# Designing a minibinder against a DUF3168 domain-containing protein

The target is a DUF3168 domain-containing protein from a Desulfurellales bacterium.

Target sequence: MADSKRKTILNYIRDTTLGNISVANGYAQDIEIVERGVRPFDSLGDGDLPALFIGKTVEKRNNITHNQYRAVLTVFLVGFVDARDSVSAQEAMDDLIADATHALETDRLLGGNAKHLEIKNIITDDGNLAPRAGFVMEVDISYVTEGVTP

Starting binder: MSIEERILDLAREIRREAGDRRTTRKILFILILAVMGGNPEELRSSALSLAESDSMRDKVSRAYRLMARYFDADPAAFFEFIEEELLPELRRRR

Backbone model:
């Protein structure tokens, strides 16, 4: 069975967009885990960090025609880092945010599967997870897909 | 009372019972992750483990349920509420 466009977009983000974040590719850091679905916080060891997750998704659709829909897929990306102290954790978190932002903006069309990508908002933990740090990033992705005709 | 006011009231009650702003902020941020992460059970349990009493655990559970409901109804508004109202409230000293 062929993957839906929604699934293709999410796989592209996991495997290509975020999956290509590495020092070798000109980013600030290597990412140990890139997965769909946030792992429980207590299950992540220090060797699993930095980590990026595709969290919950929400989608709204509107008809363009009887057999075409414009969809806006909202994706919440979650990132975690580990460092030696609270200041270092916040700086590493800022580097991870920058890497994720850079990766998303490198190909806003997501391999031709999307019409537009926009990073809407970022929330950080304000040092409360020390020696770890984390963030949530809201990303809107618009795409066109085909539906069922009457 | 709005769902936002109910969540803020619960956050203040948790702060009063914990007597510690750092613990309260950690609990609430873990709840934010539980709501948005798609794997809420262990994250919610981690937040509950930081609660010292049955009373505090009840308030944490209620805060989670309201936050999850708000997120399900309007994720963008929830995110804005977190950034503009909840996290700033948790940073207040009073």
């Amino acid at each position: 069975m062929a993957d839906s466009k929604r699934k293709t977009i999410l796989n592209y983000i996991r495997d290509t967009t975020l999956g290509n974040i590495s020092v070798a590719n000109g980013y600030a850091q290597d990412i140990e885990i890139v997965e769909r679905g946030v792992r429980p916080f207590d299950s992540l060891g220090d060797g699993d960090l930095p980590a990026l997750f595709i969290g919950k998704t929400v989608e709204k659709r509107n008809n363009i025609t009887h057999n075409q829909y414009r969809a806006v897929l909202t994706v919440f990306l979650v990132g975690f880092v580990d460092a030696r102290d609270s200041v270092s954790a916040q700086e590493a978190m800022d580097d991870l945010i920058a890497d994720a932002t850079h990766a998303l903006e490198t190909d806003r069309l997501l391999g031709g599967n999307a019409k537009h990508l926009e990073i809407k908002n970022i929330i950080t933990d304000d040092g409360n997870l020390a020696p770890r740090a984390g963030f949530v990033m809201e990303v809107d992705i618009s795409y066109v897909t085909e539906g069922v005709t009457p | 009372m709005s769902i936002e006011e109910r969540i803020l009231d619960l956050a203040r009650e948790i702060r009063r019972e914990a007597g510690d702003r750092r613990t309260t902020r950690k609990i609430l941020f873990i709840l934010i992750l539980a709501v948005m992460g798609g794997n809420p059970e262990e994250l919610r349990s981690s937040a509950l483990s930081l609660a010292e009493s049955d009373s505090m655990r009840d308030k944490v559970s209620r805060a989670y349920r309201l936050m999850a409901r708000y997120f399900d109804a309007d994720p963008a508004a929830f995110f804005e509420f977190i950034e503009e109202e909840l996290l700033p409230e948790l940073r207040r000293r009073r």

All structures and binding effects described here come from computation, not from experiment.

## Step 1: F29W/G37S

Both substitutions lie in binder helix 2, where F29 rests against target T124, D125 and L129, and G37 only grazes target V38, G55 and K56. The pair is predicted to be neutral, so the starting design remains the reference, the best design so far. W29 extends to target I123, N128 and V136 and hydrogen-bonds to the D125 backbone, while S37 meets target V38. The broader contact brings no evident gain.

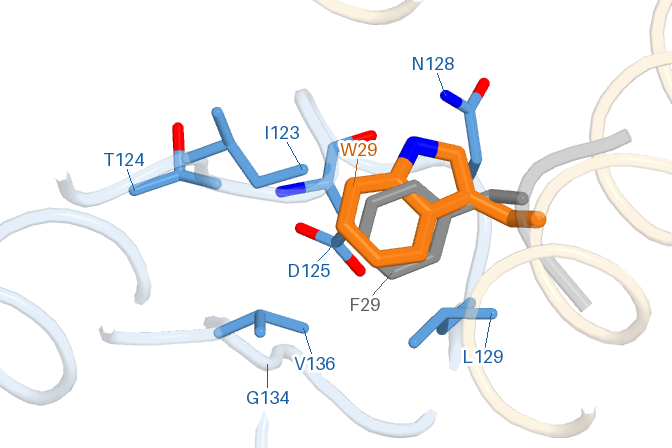
F29W with target I123–D125, N128, L129 and V136, showing the old side chain in gray, the new in orange and the target in blue. In every panel, a dashed line is a polar contact in that particular model; a bond that most other predictions lack is treated as absent in the text.

## Step 2: E83R/L87V

In binder helix 5, E83 leans on target I123, and L87 brushes target I123 and T124. Predicted affinity holds steady, and the reference stays. R83 hydrogen-bonds to target N121, while the shorter V87 makes no lasting contact. Neither original side chain seems essential.

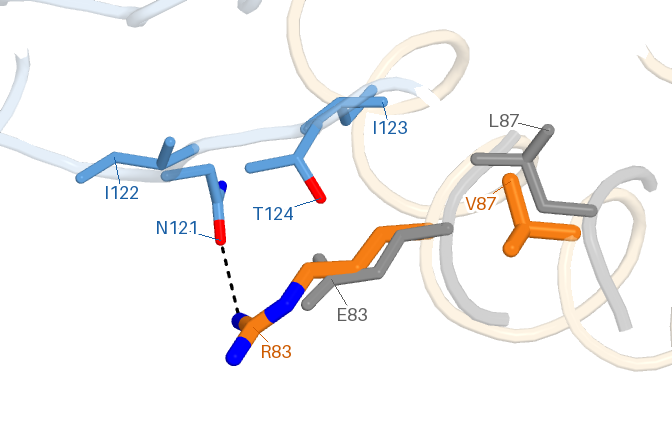
E83R and L87V beside target N121–T124.

## Step 3: V35Y/L43Y

Binder V35, in helix 2, makes a backbone hydrogen bond to target K56, and L43, in helix 3, lies against target V38 and P40. This variant underperforms badly in silico and is dropped. It yields no reliable binding arrangement to inspect. One or both tyrosines may be too bulky to fit.

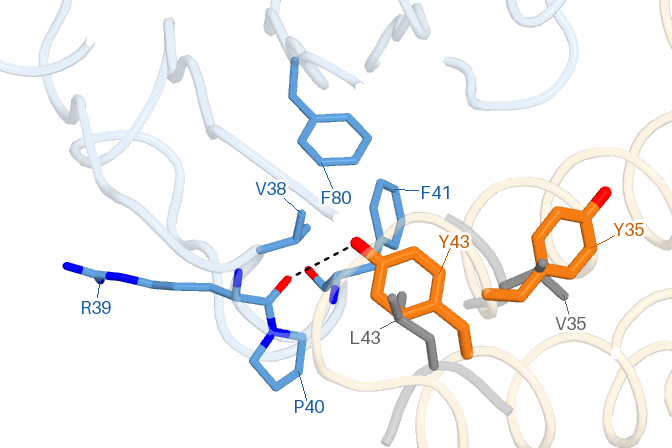
L43Y and V35Y with target V38–F41 and F80.

## Step 4: G37S/F71Y

The lightly engaged G37 changes again, now with helix 4 residue F71, which sits against target K56, V58 and F76. Predicted affinity falls, and both are discarded. S37 hydrogen-bonds to the target V38 backbone, but Y71 keeps only K56. Since G37S was tolerated in step 1, suspicion falls on the tyrosine, whose hydroxyl may suit this largely nonpolar patch poorly.

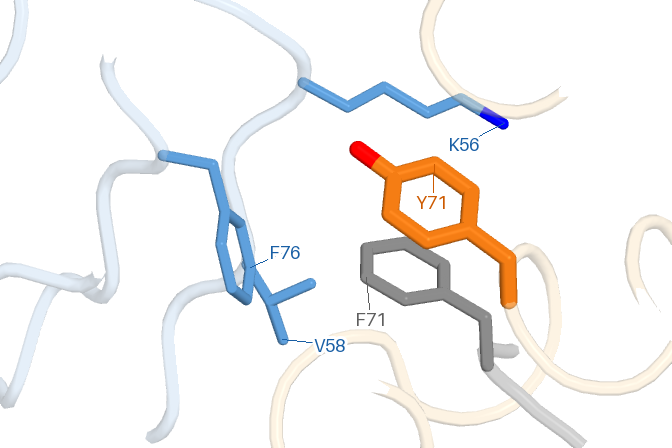
F71Y beside target K56, V58 and F76.

## Step 5: S46K/F79Y

Binder S46, in helix 3, hydrogen-bonds to target D42. F79, in helix 5, nestles among target F76, N121, I122, I123, V136 and E138. The combination is predicted to be harmful and is not kept. K46 forms a salt bridge with D42, and Y79 hydrogen-bonds to the backbone of N121–I123 and V136 but loses nonpolar contact with I122 and V136. Burying a hydroxyl may cost more than these bonds repay, though either substitution could be responsible.

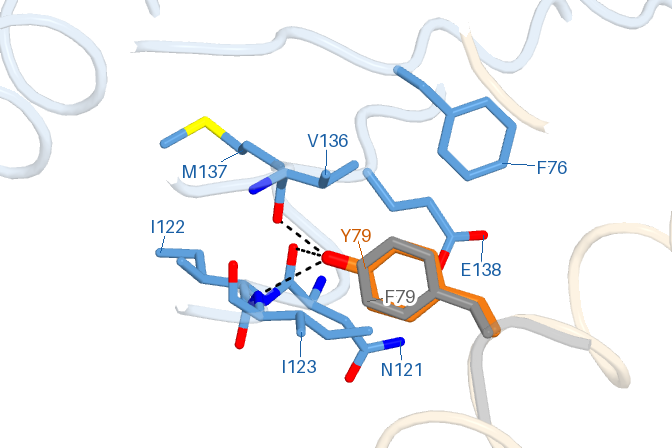
F79Y among target F76, N121–I123 and V136–E138.

## Step 6: K26R/M36F

In binder helix 2, K26 skims target N128 and L129, while M36 contacts target F76 and V136 and shares a backbone hydrogen bond with K56. Predicted affinity rises, making this the new reference. R26 lies along L129 and hydrogen-bonds to the backbone of target L129 and A130, and F36 keeps the methionine's partners. Binder F29 gains target N128 and L33 gains L129, although F79 loses V136. Arginine's extra hydrogen-bond donors and a stiffer ring in a hydrophobic site may both contribute.

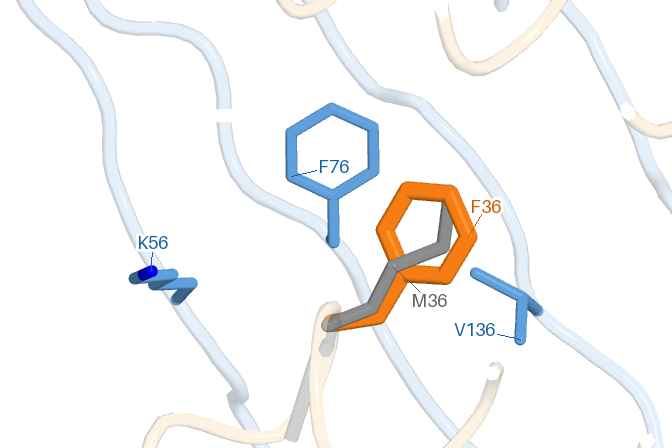
M36F with target K56, F76 and V136.

## Step 7: F29L/E42K

Binder F29 now spans target I123–D125, N128 and L129, and E42, in helix 3, touches target P40. The variant underperforms in silico, leaving the reference in place. K42 still meets P40, but L29 reaches only N128 and L129, and nearby R25 and R26 lose hydrogen bonds to the target backbone. Leucine is probably too small to cover this surface, though the charge reversal could also matter.

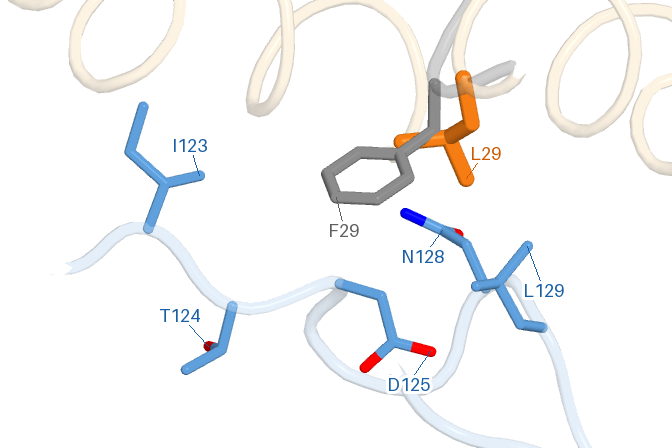
F29L with target I123–D125, N128 and L129.

## Step 8: F29K/P75L

F29, with the same broad footprint, is replaced together with P75, a helix 5 residue contacting target V58. These substitutions are predicted to be deleterious and are set aside. K29 forms a salt bridge with target D125 but gives up I123, T124 and N128, and L75 shifts to target F76. Binder R25 also loses its polar bonds to target D126 and N128. A charge pair seems a poor trade for the ring's coverage.

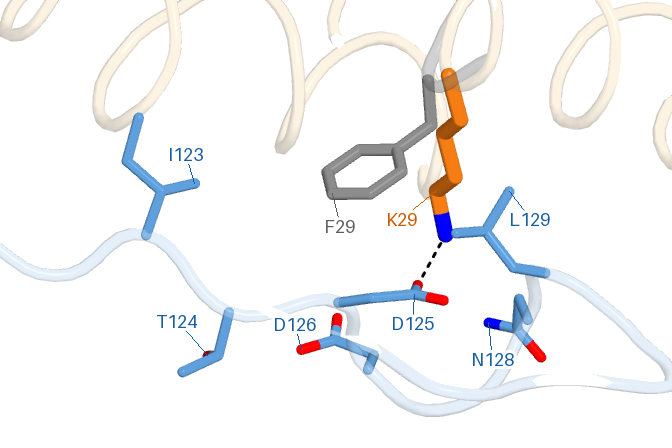
F29K with target I123–D126, N128 and L129.

## Step 9: R25K/R26S

These helix 2 arginines grip a target loop: R25 bonds to D126 and N128, and R26 to the backbone of L129 and A130. With both replaced, predicted affinity falls, so the arginines stay. K25 keeps a salt bridge to D126 without the hydrogen bonds, and S26 reaches only the N128 backbone. Binder F29 and L33 also lose their respective contacts with target N128 and L129, suggesting a looser hold on the whole loop.

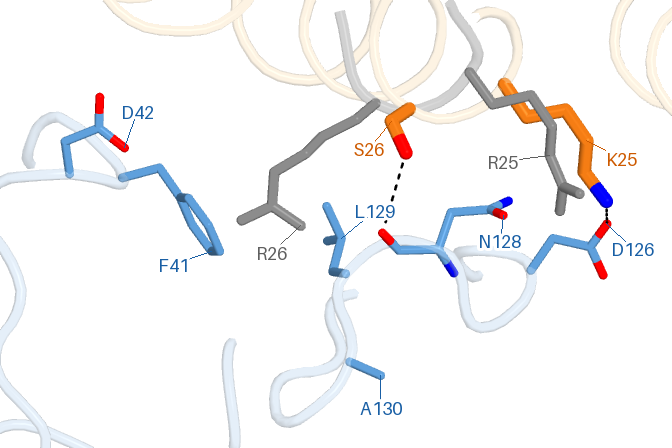
R25K and R26S with target F41, D42, D126 and N128–A130.

## Step 10: L33R/L87F

Binder L33, in helix 2, sits against target F80 and L129, while L87 scarcely reaches target I123 and T124. The pair is predicted to be strongly deleterious and is rejected. R33 lies against target V78 and F80 with no salt bridge, F87 meets I123, and binder R26 lets go of L129. An unpaired charge among hydrophobic residues is the likelier culprit, as position 87 accepted a change in step 2.

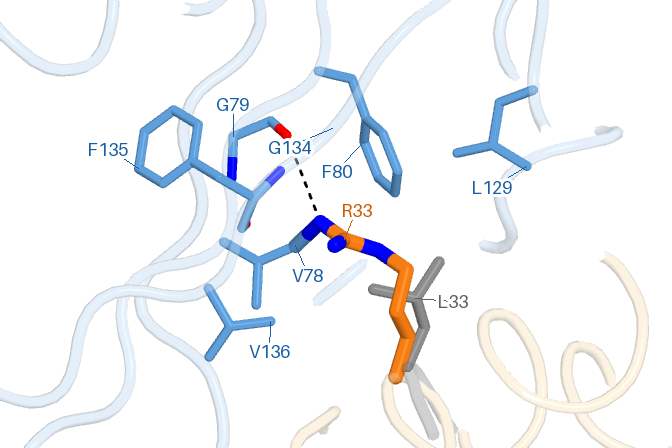
L33R among target V78–F80, L129 and G134–V136.

## Step 11: R26H/G38N

Binder R26 holds the backbone of target L129 and A130, and G38, in the loop after helix 2, is in faint contact with target K56. This version underperforms in silico and goes no further. H26 hydrogen-bonds to the target N128 backbone instead, N38 touches target G55, and binder R25 loses its salt bridge with D126. Histidine may lack the necessary reach, or the binder loop may need glycine's flexibility.

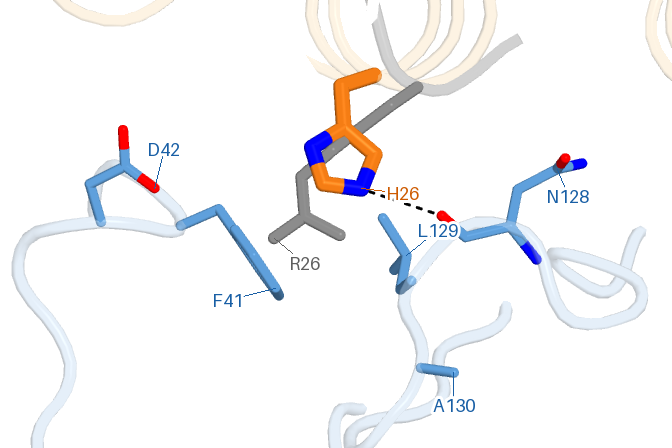
R26H with target F41, D42 and N128–A130.

## Step 12: F29K/E42F

The substitutions replace F29, lying across target I123–D125, N128 and L129, and E42, next to target P40. Predicted affinity falls sharply, and the reference is unchanged. No trustworthy model of the complex emerges. Lysine at 29 was also part of a loss in step 8, but there are no contacts to explain the steeper drop here.

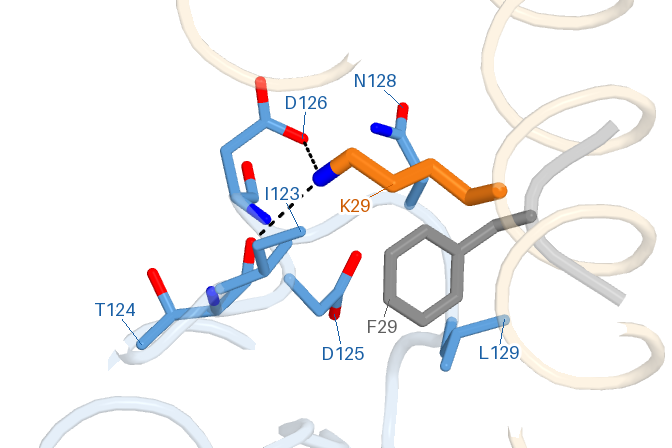
F29K beside target I123–D126, N128 and L129.

## Step 13: F36E/P75M

Binder F36 rests on target F76 and V136, with its backbone bonded to K56, and P75 touches target V58. The changes are predicted to be very harmful, and neither is retained. E36 preserves the backbone bond and the F76 contact but loses V136, while M75 moves to target T74 and F76. Stripping water from a carboxylate in this hydrophobic site is probably costly, and losing proline may add to the penalty.

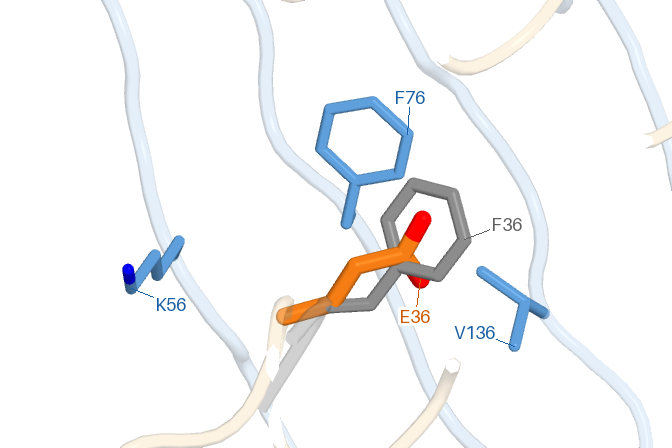
F36E with target K56, F76 and V136.

## Step 14: R26Y/L87Y

Tyrosines replace R26, bonded to the target L129 and A130 backbone, and L87, at the fringe of target I123 and T124. The exchange is predicted to be harmless but no improvement, so the reference stands. Y26 contacts target F41 and L129 and hydrogen-bonds to D42. Y87 touches target D126 and bonds to the T124 backbone. These new interactions may offset the lost arginine bonds.

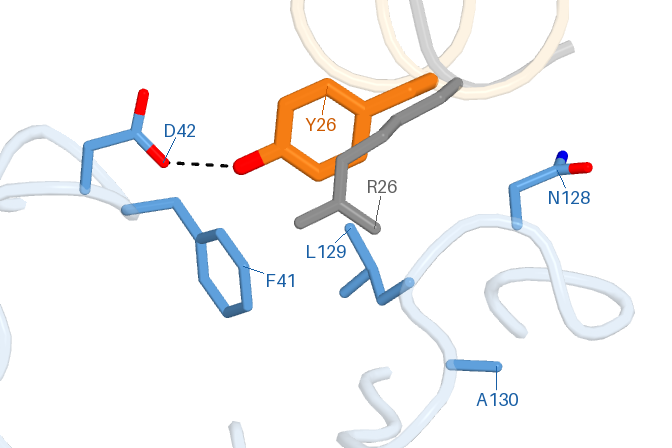
R26Y with target F41, D42 and N128–A130.

## Step 15: S46R/E83M

In the current reference, binder S46 has only marginal contact with target D42, as does E83 with target N121. Predicted affinity rises substantially, and this design becomes the reference. R46 forms a salt bridge with D42, and M83 settles against target N121 and I123. Binder R26 and I30 now reach target F41 and F79 regains V136, though R25 loses its D126 salt bridge and R26 its L129 hydrogen bond. Both new side chains plausibly suit their surroundings, pairing a charge and covering a nonpolar residue, but their shares cannot be separated.

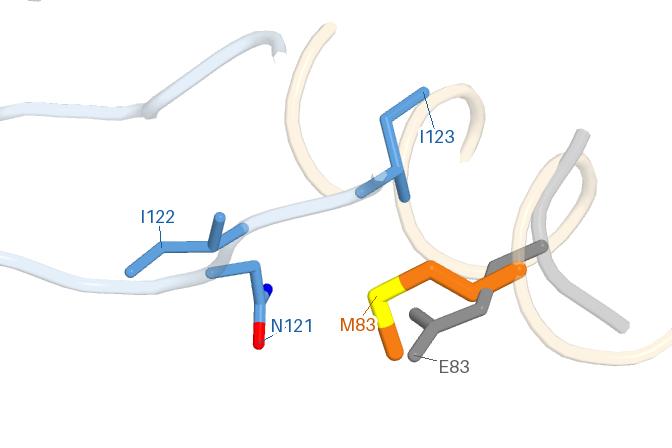
E83M beside target N121–I123.

## Step 16: F36L/F71Y

Both binder phenylalanines contact target F76, with F36 also reaching V136 and F71 reaching K56 and V58. The variant underperforms in silico, so both are restored. L36 keeps its backbone bond to K56 but loses V136, suggesting that it underfills the site. Y71 retains its partners this time, so contacts alone do not explain why F71Y again accompanies a loss.

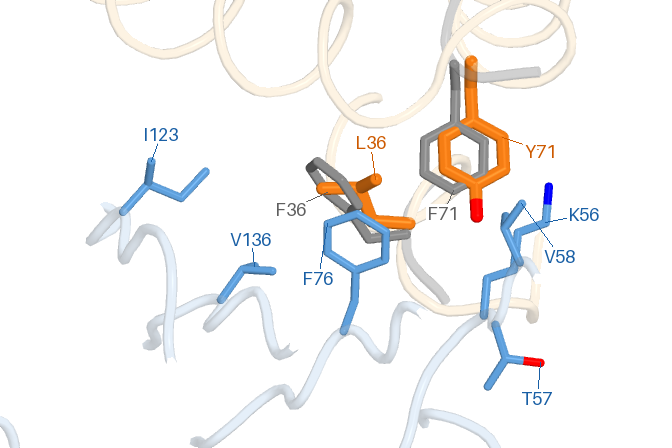
F36L and F71Y with target K56–V58, F76, I123 and V136.

## Step 17: F29W/G37S

The pair from step 1 returns, with binder F29 covering target I123–D125, N128 and L129, and G37 just skirting target V38, G55 and K56. Here it is predicted to be beneficial and is carried forward. W29 keeps the same partners, and S37 meets V38. Further along the binder, N39 hydrogen-bonds to the target V38 backbone, L43 gains target F41 and R46 gains P40. The intervening substitutions may let this pair seat helix 3 more closely, a reminder that effects depend on background.

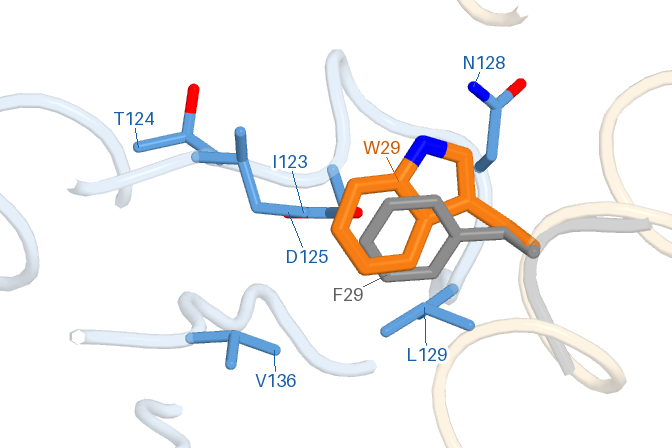
F29W with target I123–D125, N128, L129 and V136.

## The resulting design

The best design overall carries K26R/F29W/M36F/G37S/S46R/E83M. It greatly outperforms the start in silico, and its interface is modelled with confidence.

Final binder: MSIEERILDLAREIRREAGDRRTTRRILWILILAVFSGNPEELRSRALSLAESDSMRDKVSRAYRLMARYFDADPAAFFEFIMEELLPELRRRR

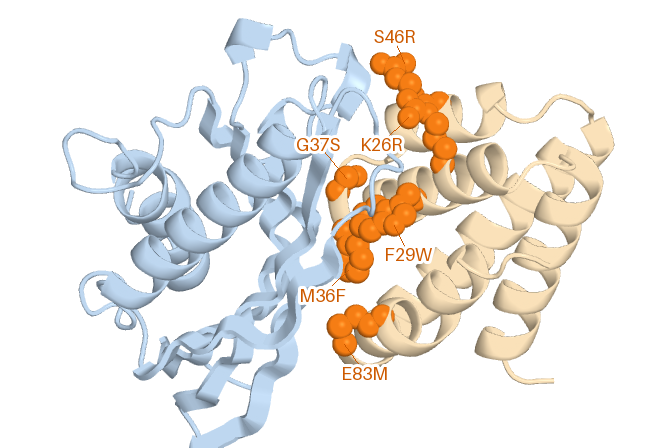
The complete final complex, with the target in pale blue, the binder in pale orange and substituted side chains as orange spheres.

## What this target wants

The predictions favor a hydrophobic center. That means a large aromatic at binder position 29 over target I123–D125, N128 and L129, leucine at 33 against target F80 and L129, and phenylalanines at 36, 71 and 79 around target F76. Binder M83 extends this cover over target I123, and the backbone at 36 bonds to target K56.

Around the edge, they favor long side chains capable of polar bonds: binder R25 and R26 along the target N128–A130 loop, and R46 paired with target D42. Binder D72 and R91 add salt bridges to target K56 and D126, although neither was varied. Position 26 can also take tyrosine, at least alongside Y87, and 87 appears fairly permissive.

The predictions disfavor charges at binder positions 29, 33 and 36, smaller side chains at 29 and 36, tyrosine at 71 or 79, short residues at 26, replacing P75, and tyrosines at 35 and 43 together. Substitutions were always made in pairs, so each single-position preference is an inference.